The surface this binder covers is largely helical: an exposed patch of leucine and valine, edged by glutamates and flanked by a short loop and by strands bearing an arginine and an aspartate. It belongs to an ArsR family transcriptional regulator from Halobacteria, possibly a single domain of the protein.

Target sequence: MSVTRRDVLEELERQSDASTGKRTSVESLADALAADERTVREQLDGLESCALADIDANGRVRITVTGEELLALDLDEMIVVDAEVTDRG

The binder is a 66-residue miniprotein with two helices joined by a loop.

Starting sequence: PPPSLPTIIAIIITEIIIALLRRRLLRRYYERKARGINDEDDPDYTLLGIMDSLDKLRNALYKQIQ

Every structure and binding effect described here is predicted by computation, not measured.

From the binder's first helix, Leu20, Leu21 and Leu25 cover target Val65, Thr66, Glu69, Leu70 and Leu73, while Arg24 and Arg28 pair with the glutamate edge. In the binder's loop, Asp42 and Asp44 form salt bridges to target Arg62, and Tyr45 reaches target Ala18. The second helix meets target Cys50, Ala51 and Thr66. Each mutant of the binder is made from and compared with the reference, the best design so far, which is initially the starting sequence.

## Mutant 1: positions 17 and 45

Ile17→Leu with Tyr45→Val is predicted to weaken binding greatly, and no reliable complex emerges. In the reference, Ile17 only grazes target Leu73, whereas Tyr45 lies against target Ala18 and Val65 and hydrogen-bonds to the Ala18 backbone. Valine lacks both the reach and the hydroxyl, making it the likelier cause.

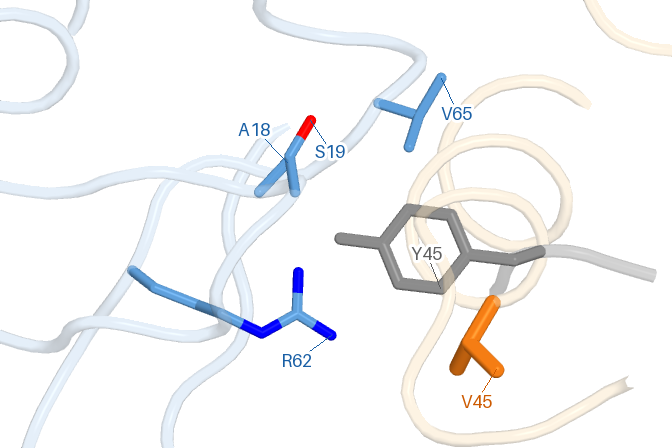
Tyr45→Val overlaid on the reference pose, with the old side chain gray, the new one orange, and target Ala18, Ser19, Arg62 and Val65 blue. Throughout, dashed lines are the polar contacts of just the one model drawn; the description keeps to bonds found in a majority of the models.

## Mutant 2: positions 42 and 51

With Asp42→Lys and Met51→Ser, the modelled interface deteriorates sharply, leaving the binder's placement uncertain. Lysine would turn the salt bridge with target Arg62 into a repulsion. Binder Met51 has no lasting target contact, though serine could destabilize its helix.

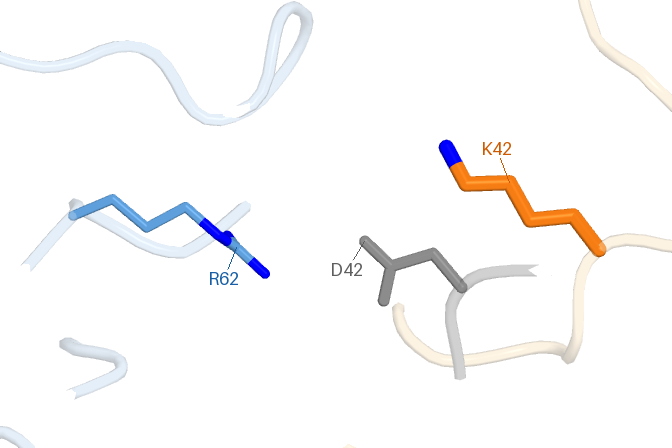
Asp42→Lys overlaid on the reference pose, beside target Arg62.

## Mutant 3: positions 38 and 43

The mutant carrying Asn38→Asp and Pro43→Ala is predicted to bind far more weakly, with no dependable binding mode. Neither original residue steadily touches the target, so contacts offer no explanation. Losing proline's rigidity may loosen the binder's loop.

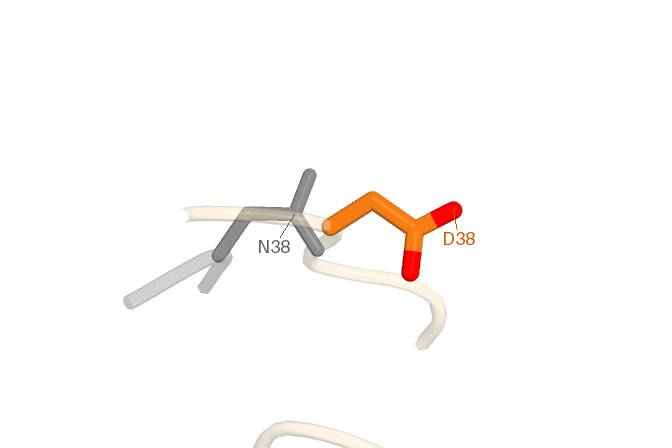
Asn38→Asp overlaid on the reference pose, with no target residue near enough to draw.

## Mutant 4: positions 28 and 53

Arg28→His and Ser53→Ile are predicted to weaken binding severely, and the complex becomes ill defined. Arg28 forms salt bridges to target Glu68 and Glu69 and a hydrogen bond to target Ser19, a network that a shorter, mostly neutral histidine is unlikely to sustain. Isoleucine also cannot replace the hydrogen bond from Ser53 to target Thr66.

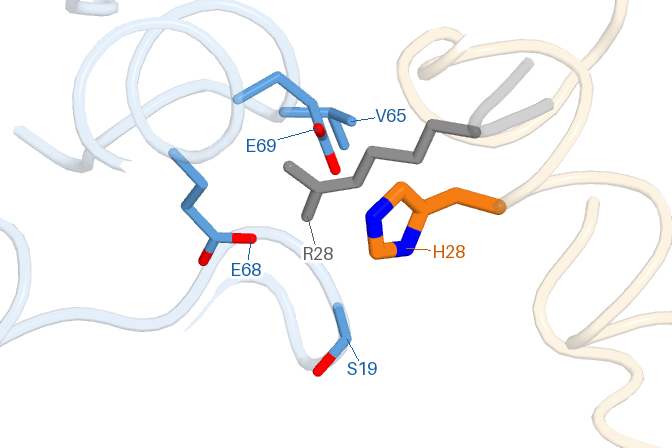
Arg28→His with target Ser19, Val65, Glu68 and Glu69.

## Mutant 5: positions 20 and 21

Leu20→Phe plus Leu21→Phe gives much weaker predicted binding and no trustworthy arrangement. Both leucines rest on target Leu73, and Leu21 also fits against target Glu69 and Leu70. Phenylalanine is hydrophobic too, so the difficulty is probably its size or shape.

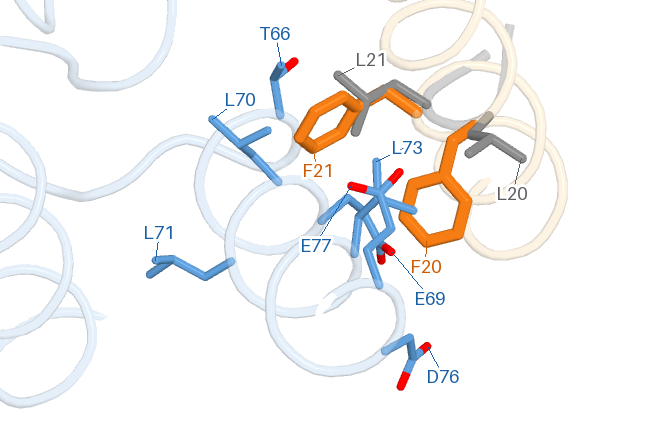
Leu20→Phe and Leu21→Phe overlaid on the reference pose, near target Glu69, Leu70 and Leu73.

## Mutant 6: positions 6 and 10

Pro6→Ala with Ala10→Gln is predicted to strengthen binding, and this mutant becomes the reference. Contacts do not explain the gain: neither position steadily engages the target before or after, and binder Arg28 loses its packing against target Glu69. Removing a proline may steady the first helix.

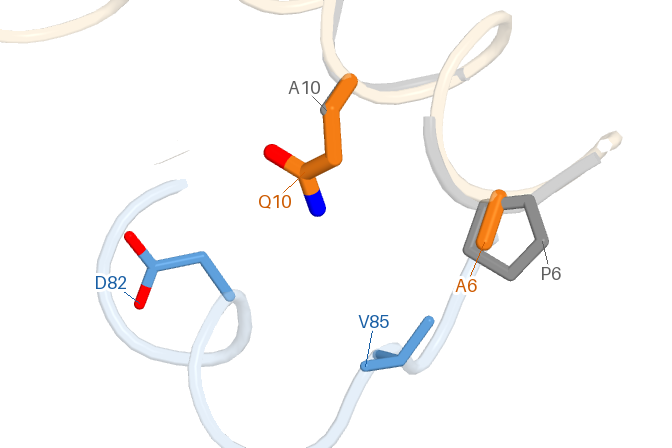
Pro6→Ala and Ala10→Gln, with the old binder overlaid on the new pose, near target Asp82 and Val85.

## Mutant 7: positions 44 and 57

With Asp44→Glu and Leu57→Glu, the design is predicted to bind more weakly. Glu44 keeps the salt bridge to target Arg62 but approaches the like-charged target Asp54, and binder Asp42 loses its own bridge to Arg62. Position 57 trades hydrophobic packing against target Leu52 for glancing contacts. Either substitution could be responsible.

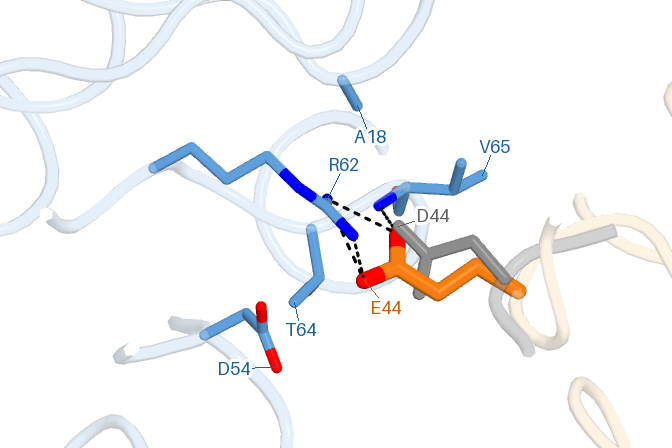
Asp44→Glu with target Asp54, Arg62, Thr64 and Val65.

## Mutant 8: positions 17 and 21

After Ile17→Met and Leu21→Ile, the modelled interface deteriorates. Met17 gains packing against target Leu75 and Ile79, but Ile21 loses target Glu69 while keeping Leu70 and Leu73. Isoleucine, branched nearer the backbone, may fit this site less well than leucine.

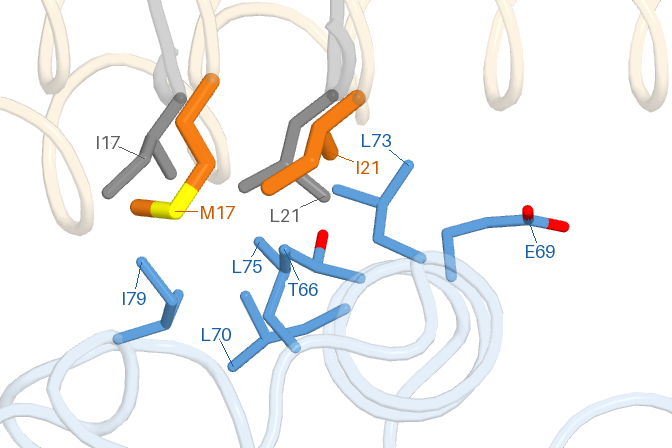
Ile17→Met and Leu21→Ile with target Glu69, Leu70, Leu73, Leu75 and Ile79.

## Mutant 9: positions 21 and 57

Combining Leu21→Phe and Leu57→Gln is predicted to weaken binding greatly, and the binder cannot be placed reliably. Phe21 again accompanies a large loss, suggesting little room for a ring beside target Leu70 and Leu73. Polar glutamine may also be a poor replacement for leucine against target Leu52.

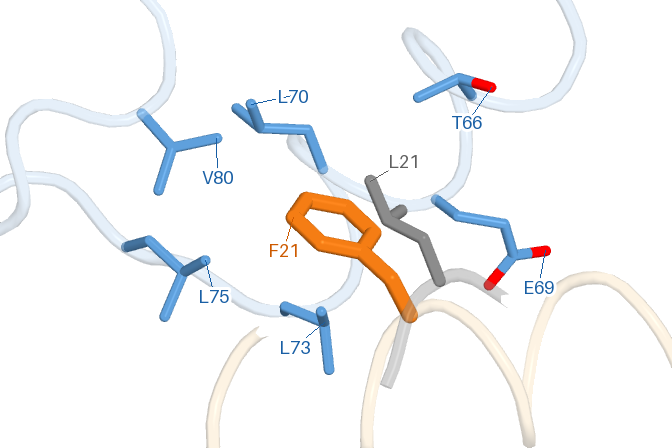
Leu21→Phe with target Thr66, Glu69, Leu70 and Leu73.

## Mutant 10: positions 10 and 20

Gln10→Ala and Leu20→Gln yield a mutant predicted to bind more weakly. Gln20 still meets target Leu73, but an amide is probably a poorer partner for that nonpolar side chain. Position 10 remains without steady contact, while binder Arg28 loses its hydrogen bond to target Ser19.

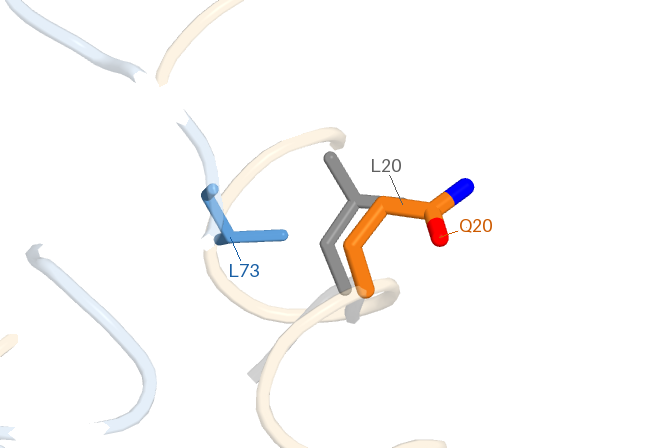
Leu20→Gln beside target Leu73.

## Mutant 11: positions 17 and 24

Ile17→Val with Arg24→Ser is predicted to weaken binding. Serine still touches target Glu69 but gives up the salt bridge and the contact with target Leu73. These losses apparently outweigh the new contacts, including Val17 against target Leu75 and binder Gln64 against target Asp82.

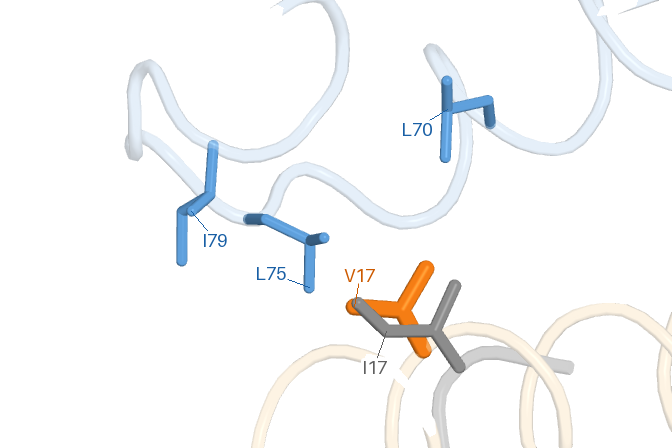
Ile17→Val with target Leu70, Leu75 and Ile79.

## Mutant 12: positions 17 and 24

Under Ile17→Lys and Arg24→Met, the modelled interface deteriorates so far that its geometry is uncertain. Methionine cannot form a salt bridge with target Glu69, and lysine would bring a charge near target Leu70 and Leu73. That added burden may explain why the loss exceeds the previous mutant's.

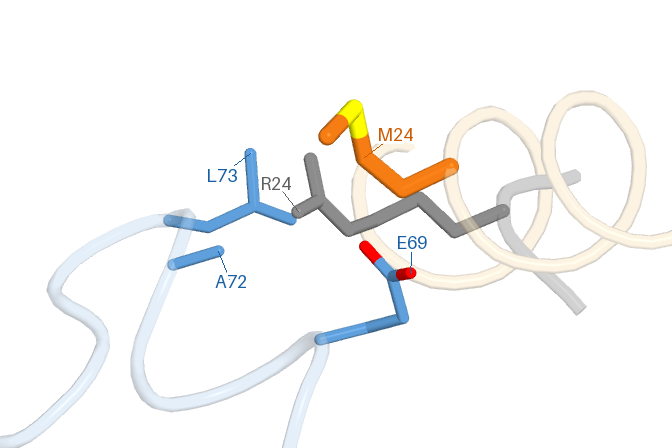
Arg24→Met with target Glu69, Ala72 and Leu73.

## Mutant 13: positions 21 and 53

Leu21→Met with Ser53→Arg leaves predicted binding essentially unchanged, and the reference stands. Flexible methionine keeps leucine's contacts and adds target Thr66. Arg53 exchanges serine's hydrogen bond to Thr66 for packing against target Ala51 and Thr64, near the positive charge of target Arg62. Gains and costs may cancel.

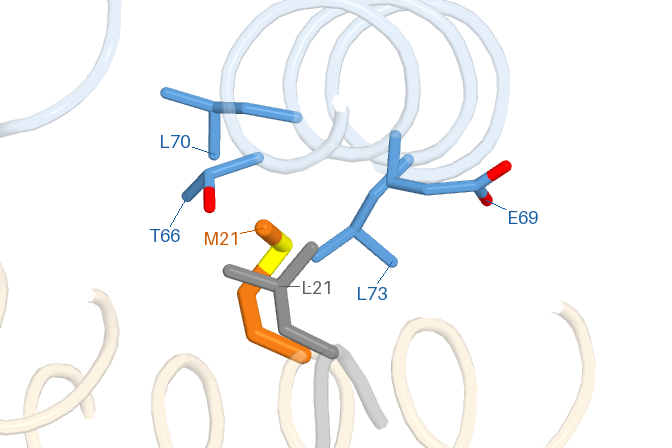
Leu21→Met with target Thr66, Glu69, Leu70 and Leu73.

## Mutant 14: positions 28 and 45

The mutant with Arg28→Tyr and Tyr45→Ala is predicted to bind more weakly, in a shifted position. Tyr28 retains contact with target Val65 but loses the salt bridges to target Glu68 and Glu69, and Ala45 makes no lasting contact. Both original side chains hydrogen-bond to target Ser19; neither replacement does.

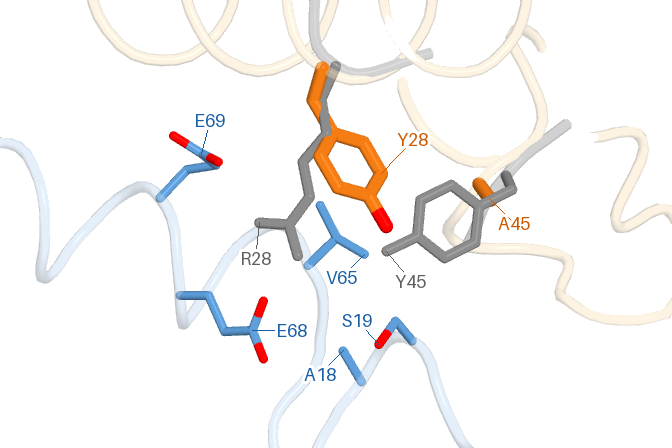
Arg28→Tyr and Tyr45→Ala with target Ser19, Val65, Glu68 and Glu69.

## Mutant 15: positions 10 and 65

Gln10→Ala and Ile65→Val together are predicted to weaken binding. Contacts leave this unexplained: neither binder position steadily touches the target, and binder Tyr45 even gains a hydrogen bond to the target's Ala18 backbone. Both mutants restoring Ala10 lose ground, hinting at an indirect role for glutamine.

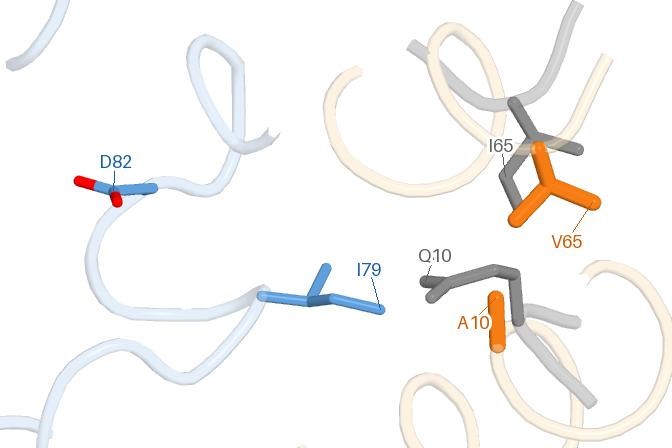
Gln10→Ala and Ile65→Val with target Ile79 and Asp82.

## Mutant 16: positions 44 and 45

With Asp44→Asn and Tyr45→Arg, the modelled interface improves, and both substitutions pass into the reference. Asn44 stays against target Thr64 but gives up the salt bridge to target Arg62 and its hold on target Val65. Arg45, though close to Arg62, keeps tyrosine's contact with Val65 and hydrogen-bonds to the backbone of target Ala18 and Ser19, a role suited to its hydrogen-donating guanidinium group. The binder also shifts, bringing its Leu57 against target Cys50 and its Arg28 against target Glu69, so the gain may reflect the whole rearrangement.

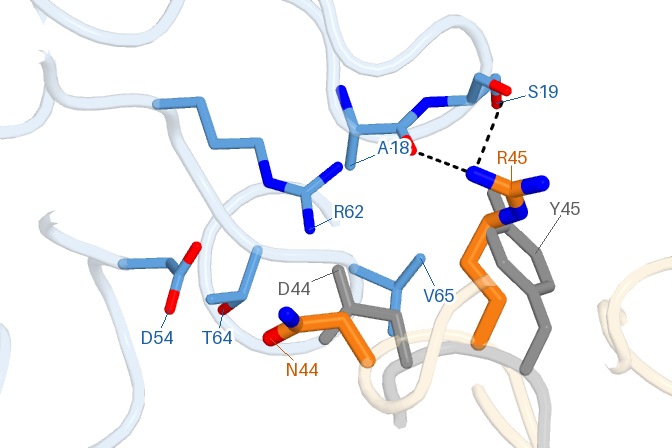
Asp44→Asn and Tyr45→Arg with target Ala18, Ser19, Asp54, Arg62, Thr64 and Val65.

## Mutant 17: positions 11 and 14

Ile11→Gln and Thr14→Ile give a mutant predicted to bind more tightly, which becomes the reference. Neither position has a persistent target contact before or after, so the cause is unclear. Both replacements generally favor helices more than the originals do, and may stabilize the first helix.

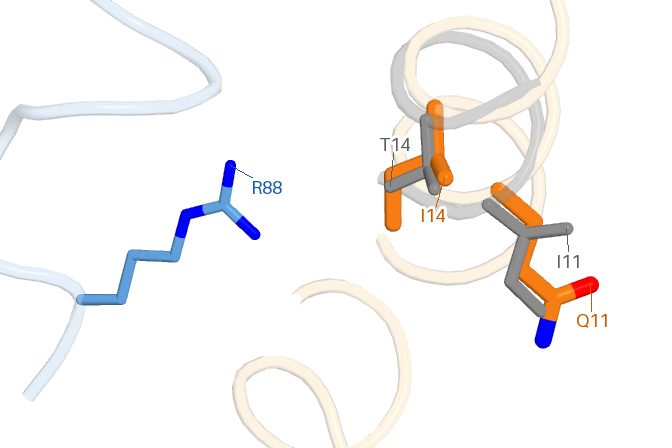
Ile11→Gln and Thr14→Ile with target Arg88.

## Mutant 18: positions 6 and 44

Ala6→Pro with Asn44→Glu is predicted to weaken binding greatly. In the current reference, Asn44 hydrogen-bonds to target Asp54; glutamate instead engages target Arg62, Thr64 and the Val65 backbone. Binder Asp42 loses its salt bridge to Arg62, as in the earlier Glu44 mutant, suggesting competition between the acids. Binder Ser53 also loses its hydrogen bond to target Thr66, and proline may disturb the first helix.

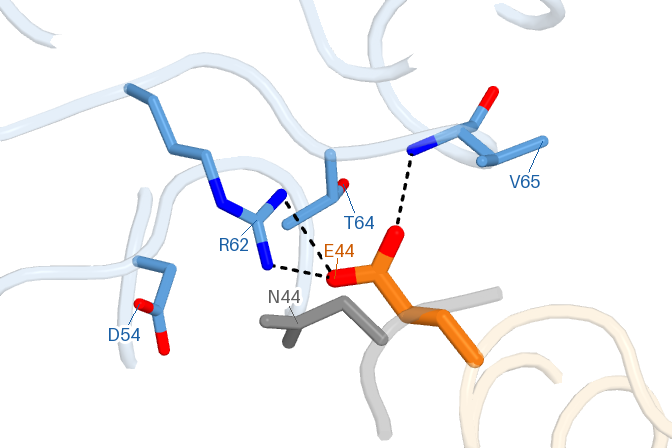
Asn44→Glu with target Asp54, Arg62, Thr64 and Val65.

## What the surface favors

Mutant 17 is the best design overall, with a confidently modelled interface and far tighter predicted binding than the start. It carries Pro6→Ala, Ala10→Gln, Ile11→Gln, Thr14→Ile, Asp44→Asn and Tyr45→Arg.

Final sequence: PPPSLATIIQQIIIEIIIALLRRRLLRRYYERKARGINDEDDPNRTLLGIMDSLDKLRNALYKQIQ

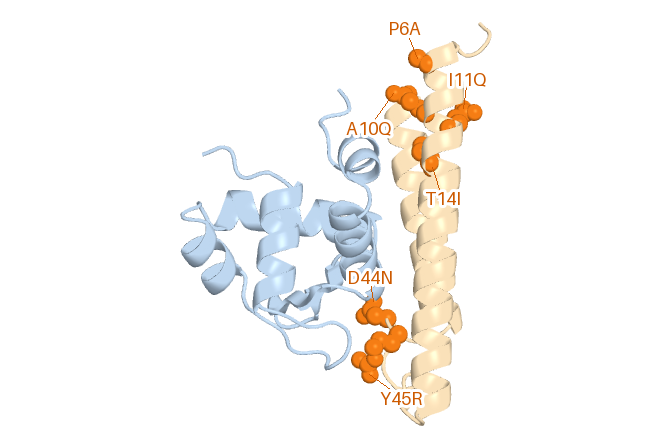
The final complex, with the target pale blue, the binder pale orange and side chains that differ from the start as orange spheres.

Because the substitutions come in pairs, preferences at single positions are inferences. The predictions favor an aliphatic center, with binder Leu20, Leu21 and Leu25 covering the target helix from Val65 to Leu73, Ile17 reaching target Val80, and methionine apparently tolerated at 21. Beside it, they favor arginines at binder positions 24 and 28 for the glutamate edge. In the loop, they favor Asp42 opposite target Arg62, neutral Asn44 beside target Asp54, and a long hydrogen-bond donor at 45 for the target's Ala18 backbone. On the second helix, Ser53 hydrogen-bonds to target Thr66, while the untested Lys56 and Ala60 cover target Ala51 and Cys50.

The predictions disfavor aromatic bulk or polar groups in the binder's aliphatic center, loss of either helical arginine, a positive charge at 42, glutamate at 44 and small side chains at 45. Away from the interface, they favor keeping the binder's Asn38 and Pro43, along with a first helix bearing Gln10, Gln11 and Ile14 and no proline at position 6.